# Fitting a minibinder to an acidic face of a cyanovirin-N domain

How does a small helical protein grip a surface with so little grease on it? This site, on a cyanovirin-N domain-containing protein from Pezizomycotina fungi, consists mostly of aspartate, glutamate, asparagine and serine, along with a valine in a loop. Polar groups like these are comfortable in water, and a binder has to compensate them for the water it displaces.

The target sequence: MSFYQSALSFELDDDHILKAVLQDEDGEERESELDLNHIIGNNDGTFEWGGQNFKDSASDIELHREGDEEVPILRARLNNVEGEEIDADINLAERITNDNGNLVFV

The starting binder, 88 residues long: DERRAEARRLIEEMLRAYRAGNLDEVRAAARRYLALNGEPLPEEEDELFDEILREYGERLEEGYESGNPNNAVAFLAAIKKRRAERAQ

Here is the predicted structure of the unmutated complex.
Amino acid sequence: MSFYQSALSFELDDDHILKAVLQDEDGEERESELDLNHIIGNNDGTFEWGGQNFKDSASDIELHREGDEEVPILRARLNNVEGEEIDADINLAERITNDNGNLVFV
Amino acid sequence: DERRAEARRLIEEMLRAYRAGNLDEVRAAARRYLALNGEPLPEEEDELFDEILREYGERLEEGYESGNPNNAVAFLAAIKKRRAERAQ
């Protein structure tokens, strides 16, 4: 199950730390953090799952809730190989889950 | 275009120089890359460059081995960012 569907709240801290209040398997509220710099990189101006340190070459980093379902979209301008800033986005729900109250990269 | 090709060439040159242990050539390639974007690295900031280079060393080595330029892009962006922070 993707994390946002069972989260009471979530936000982005310091442009790279995903913080959430999640429900665990017993329905209890748990706070969890996941450093996106450890799991997301920049591939020539596009976000890349499994890479690292996207923040080092990013600007205007924002976490958006998009659509009626409020899907968690990370948006930024990423430097490509030329050093140009390219608008990029990535759907955090694709690879981040709630595992018994913990944010987990899968 | 010609600018993208030059930028990639400078990244490859920088990575090759780093692998060879030729830090003067790493700095020269980085300067030329930054100058393409109108942000030359002054010589008085060589200490900042060296500090960031030490921080990014393993990632540059990985970039050379994989042929992936992204670690070099991050290194170069970090130089720009930290220069701005020091200027305050």

All structures here are computed, and each effect comes from comparing modelled interfaces rather than from a measurement. Each variant makes one swap in the working design, the best binder up to that point.

## 1. What does glutamine do at binder position 78?

Ala78→Gln is predicted to be beneficial. In helix 4, alanine only grazes the target's Asp56, whereas glutamine lies against it and hydrogen-bonds to its backbone. That added reach seems to outweigh contacts lost by the binder's Pro69 and Asn70. Gln78 is carried forward.

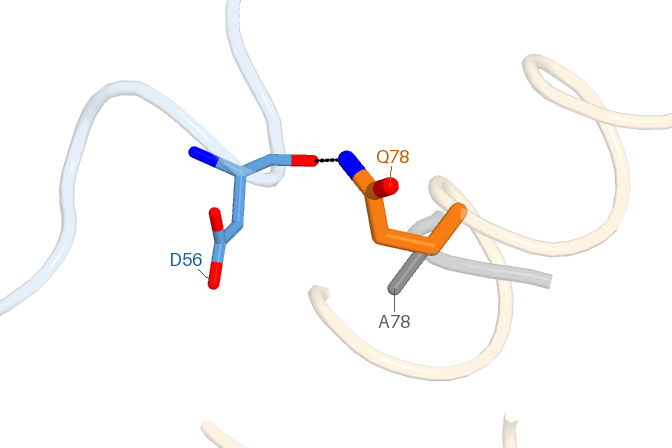
Ala78→Gln beside the target's Asp56, with the old side chain gray, the new one orange and target residues blue. Throughout, dashed lines are the polar contacts of just the one model drawn; some don't hold up in repeat predictions, and the text doesn't count them.

## 2. How does leucine fare at binder position 77?

Ala77→Leu sharply reduces predicted binding. Alanine, also in helix 4, rests against the target's Ser57, and with leucine the model finds no reliable way to place the binder. The branched side chain may need more room than there is. Ala77 stays.

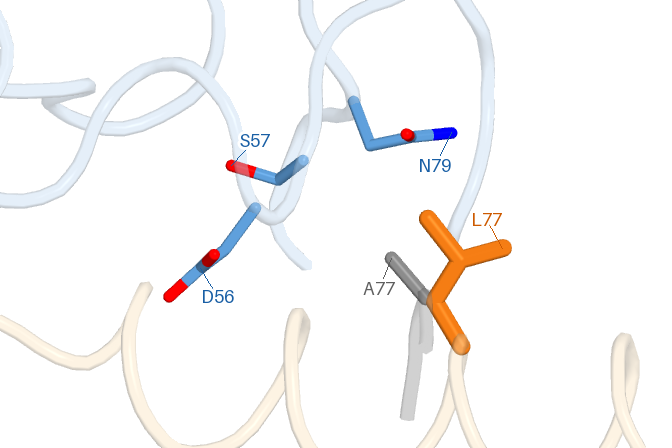
Ala77→Leu with the target's Asp56, Ser57 and Asn79.

## 3. What follows from making binder position 11 polar?

Ile11→Gln is predicted to be strongly deleterious. This helix 1 isoleucine only brushes the target's Val81, yet the glutamine variant has no dependable docked arrangement. So light a contact hardly explains the loss, though isoleucine may also support the binder's own helix packing. Ile11 is retained.

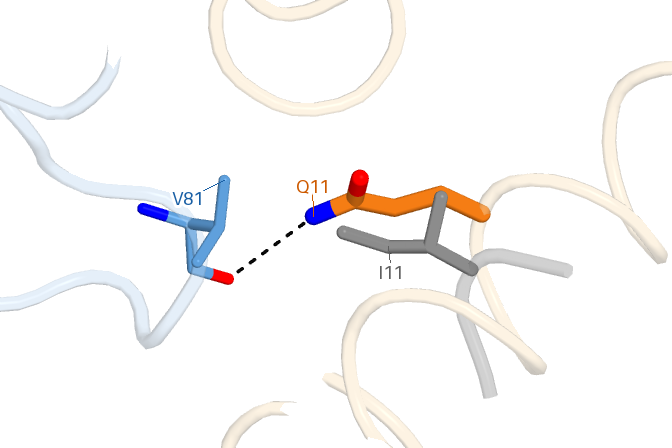
Ile11→Gln near the target's Val81.

## 4. How does histidine compare with tyrosine at binder position 33?

With Tyr33→His, predicted binding is improved. From helix 2, tyrosine hydrogen-bonds to the target backbone at Val81 and Gly83. Histidine keeps the Val81 bond and settles against Glu82.

The binder's Val73 also gains contact with the target's Asn80, and its Lys80 bonds to the target's Asn79, suggesting that the smaller ring lets the surfaces fit more closely. His33 joins the working design.

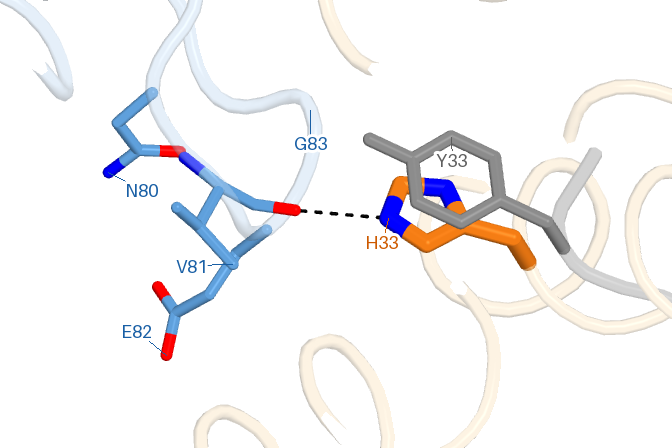
Tyr33→His with the target's Asn80, Val81, Glu82 and Gly83.

## 5. What happens with methionine at binder position 56?

Predicted binding is reduced by Tyr56→Met. The helix 3 tyrosine hydrogen-bonds to the target's Asp56, while methionine, with no hydroxyl to offer, scarcely reaches it. The binder's Ala7 also loses contact with the target's Val81, and Lys80 loses its bond to the target's Asn79. The carboxylate probably favors a hydrogen-bond donor, and Tyr56 remains.

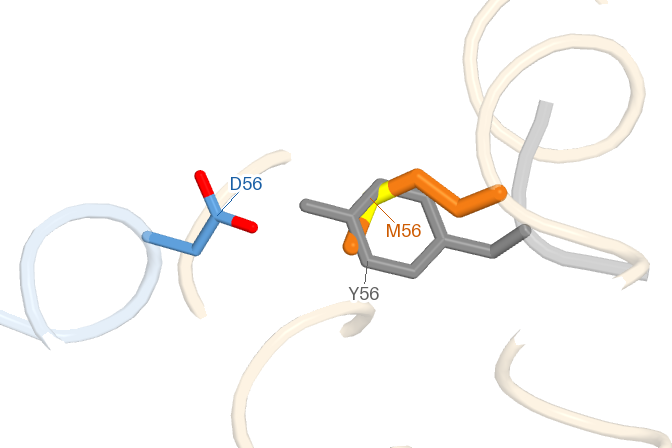
Tyr56→Met opposite the target's Asp56.

## 6. What does a positive charge do at binder position 77?

Ala77→Arg is predicted to be severely deleterious. Alanine now sits against both Ser57 and Asn79 of the target, and arginine leaves the binder's placement uncertain. A positive charge might seem apt for an acidic site, but as with leucine, bulk is the likely obstacle. Alanine is kept.

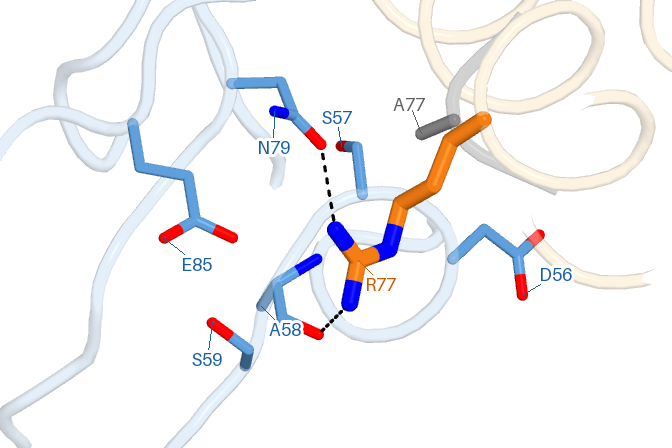
Ala77→Arg with the target's Asp56, Ser57, Ala58, Ser59, Asn79 and Glu85.

## 7. What comes of proline at the binder's N-terminus?

Asp1→Pro leaves predicted binding essentially unchanged. The aspartate, in the loop before helix 1, lies near the like-charged Glu82 of the target. Proline removes that charge but makes no lasting contact. Any repulsion at this chain end is probably weak, and the swap is not adopted.

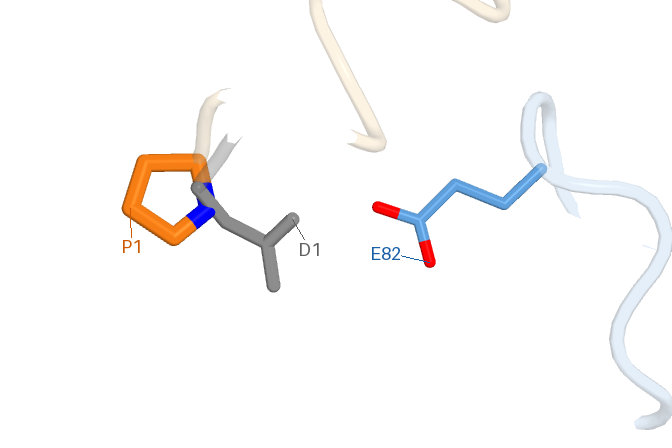
Asp1→Pro near the target's Glu82.

## 8. What if binder position 37 has no side chain?

Asn37→Gly is predicted to be roughly neutral. The helix 2 asparagine hydrogen-bonds to the backbone of the target's Glu82 and leans on Gly83, and glycine does neither. Meanwhile the binder's Asn70 gains a bond to the target's Asn43, which may offset the loss. The working design keeps Asn37.

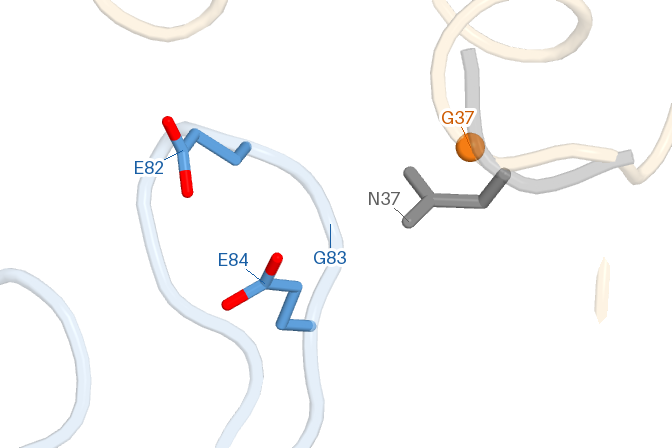
Asn37→Gly with the target's Glu82, Gly83 and Glu84.

## 9. How does phenylalanine behave at binder position 33?

His33→Phe brings a large reduction in predicted binding. Histidine's bond to the target's Val81 backbone and its contact with Glu82 give way to a complex the model cannot settle. Tyrosine and histidine can both hydrogen-bond to that backbone and phenylalanine cannot, so the polar group appears to be what matters. His33 stays.

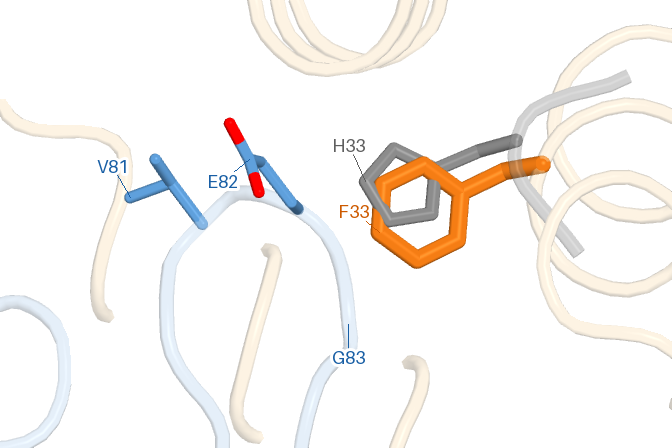
His33→Phe with the target's Val81, Glu82 and Gly83.

## 10. What does an aromatic ring do at binder position 74?

Ala74→Tyr is predicted to be highly deleterious. The helix 4 alanine only skims the target's Asp56 and Ser57, and tyrosine yields no trustworthy complex. A light contact need not mean spare room, and the ring may hold the helix off the surface. Ala74 is retained.

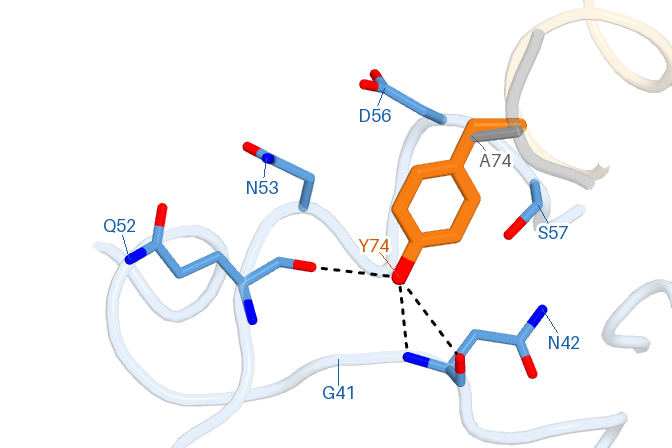
Ala74→Tyr among the target's Gly41, Asn42, Gln52, Asn53, Asp56 and Ser57.

## 11. How does threonine fare at the binder's N-terminus?

After Asp1→Thr, predicted binding is about unchanged. Threonine removes the negative charge near the target's Glu82 and makes only glancing contact with it. Together with the proline result, this suggests that the position contributes little. Asp1 remains.

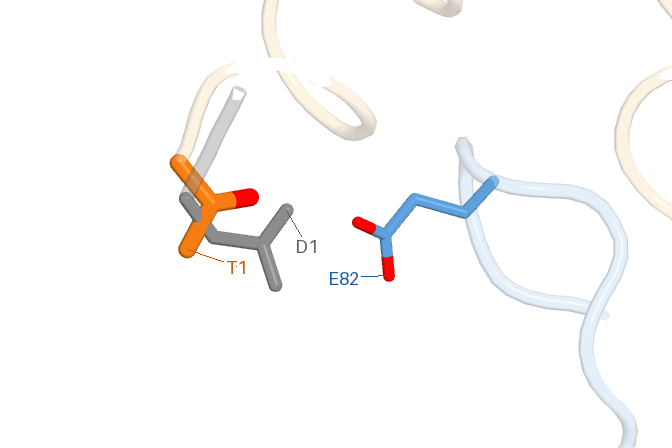
Asp1→Thr near the target's Glu82.

## 12. What does an amide do at binder position 77?

Ala77→Gln greatly reduces predicted binding. Alanine's fit against the target's Ser57 and Asn79 is again replaced by an uncertain placement. Nonpolar, charged and neutral polar replacements have all fared alike, which points to size as the shared problem. The alanine stays.

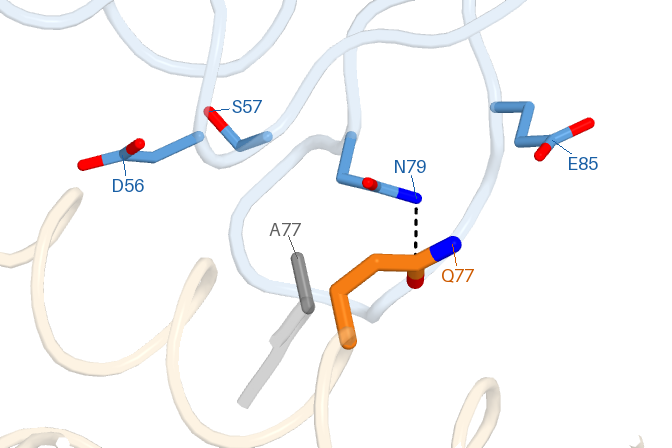
Ala77→Gln with the target's Asp56, Ser57, Asn79 and Glu85.

## 13. How does lysine compare with arginine at binder position 3?

Arg3→Lys is predicted to be beneficial. In helix 1, arginine forms a salt bridge with the target's Glu82, whereas lysine pairs with Glu84. The binder's neighboring Arg4 also engages Glu82, so the gain may come from spreading positive charge across the acidic loop and strand. Lys3 is carried forward.

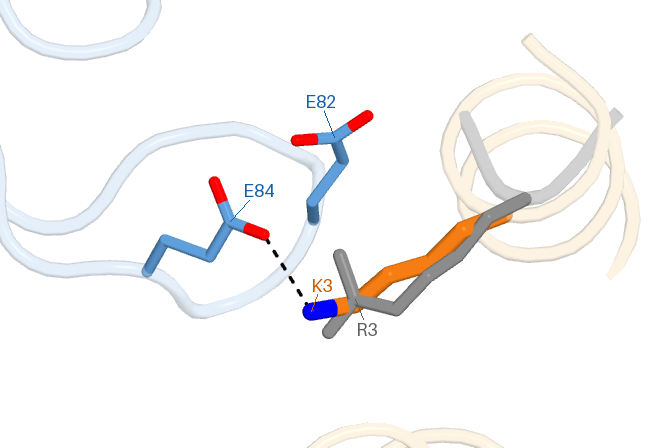
Arg3→Lys with the target's Glu82 and Glu84.

## 14. What follows from making binder position 8 nonpolar?

Arg8→Ile improves predicted binding. Both side chains, in helix 1, only graze the target's Val81. The binder's Ala7 even loses contact with that valine, and Asn70 loses a bond to the target's Asn42 backbone. Isoleucine is a natural neighbor for valine, but the contacts do not explain the gain. Ile8 enters the working design.

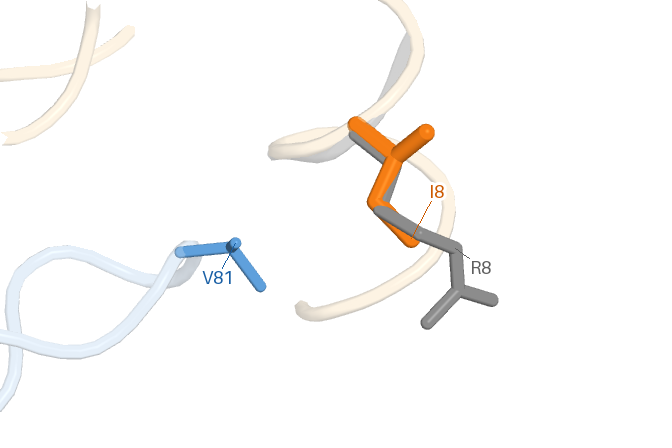
Arg8→Ile near the target's Val81.

## 15. What does a hydroxyl do at binder position 73?

Val73→Thr is predicted to be strongly deleterious. The helix 4 valine nestles against the target's Asn79, Asn80 and Val81, and threonine keeps only the Asn79 contact. Farther off, the binder's Lys3 and Asn37 lose packing, and Tyr56 loses its bond to the target's Asp56.

Valine and threonine are similar in shape, so the likely cost is a hydroxyl where a methyl group fitted. Val73 is kept.

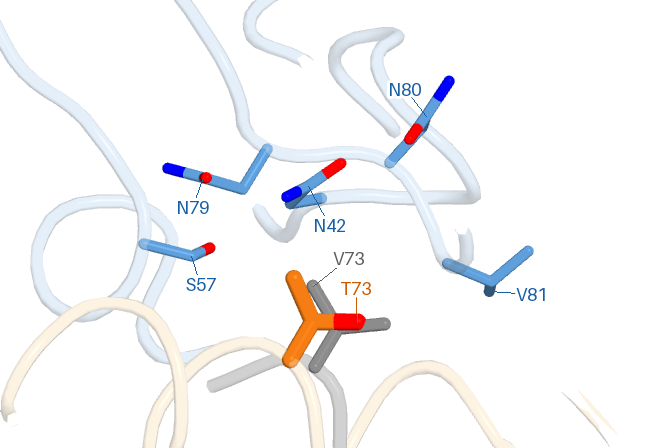
Val73→Thr with the target's Asn42, Ser57, Asn79, Asn80 and Val81.

## 16. What happens with tyrosine at binder position 81?

Predicted binding is improved by Lys81→Tyr. This helix 4 lysine has no persistent contact with the target. Tyrosine lies across the target's Ser57, Ala58 and Ser59, hydrogen-bonding to the backbone of the latter two and to Asn79 and Glu85. A flat ring with a polar tip plausibly suits this patch by covering it while still supplying bonding partners. Tyr81 is adopted.

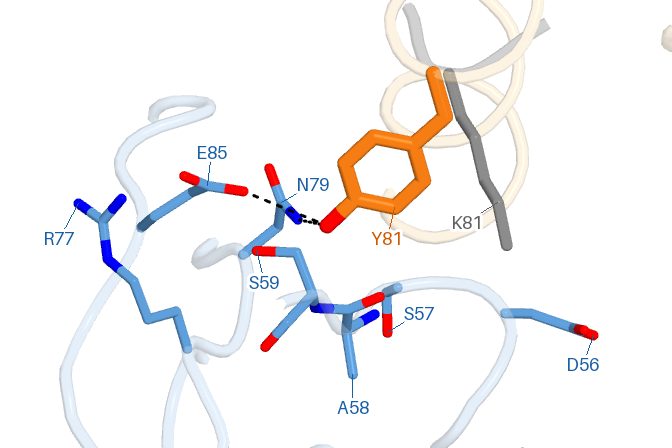
Lys81→Tyr with the target's Asp56, Ser57, Ala58, Ser59, Arg77, Asn79 and Glu85.

## 17. How does arginine fare at binder position 70?

Asn70→Arg is predicted to be about neutral. The helix 4 asparagine hydrogen-bonds to the target's Asn43 and Asp44 backbone, while arginine only brushes Asn42.

The binder's Asn68 picks up contacts with the target's Asn42 and Asn43, and Arg4 meets the target's Val81, but the binder's Ile11, Tyr56 and Arg59 lose packing. These shifts seem to cancel, and Asn70 stays.

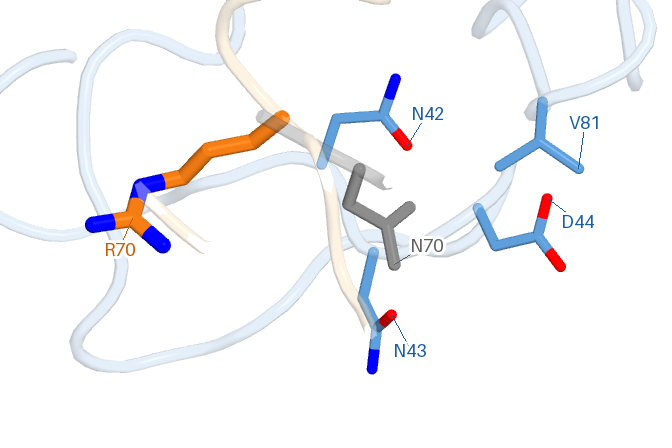
Asn70→Arg with the target's Asn42, Asn43, Asp44 and Val81.

## What does this target want from a binder?

The best design overall carries Arg3→Lys/Arg8→Ile/Tyr33→His/Ala78→Gln/Lys81→Tyr. Its predicted binding is greatly improved over the start, and its interface is modelled with confidence.

The final sequence: DEKRAEAIRLIEEMLRAYRAGNLDEVRAAARRHLALNGEPLPEEEDELFDEILREYGERLEEGYESGNPNNAVAFLAQIKYRRAERAQ

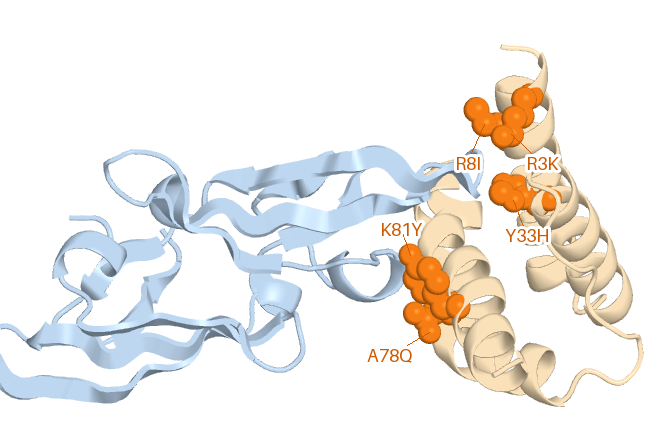
The final complex, with the target pale blue, the binder pale orange and side chains that differ from the start as orange spheres.

The predictions favor a binder whose helix 4 lies close against the target. That means small residues at binder positions 74 and 77, and a nonpolar valine at 73 against the target's Asn79 to Val81. Longer side chains are favored farther along the helix, where Gln78 reaches the target's Asp56 backbone and Tyr81 covers Ser57 to Ser59.

Around that helix, the models favor polar partners for polar groups. The binder's His33 bonds to the target's Val81 backbone, and its Tyr56 and Arg59 engage the target's Asp56. In helix 1, Lys3 pairs with the target's Glu84 and Arg4 with Asp44 and Glu82. Isoleucine is preferred at binder positions 8 and 11, for less certain reasons, while positions 1, 37 and 70 tolerate the swaps tried.

The predictions argue against bulk at binder positions 74 and 77, polar replacements at 11 and 73, and side chains that cannot donate a hydrogen bond at 33 and 56.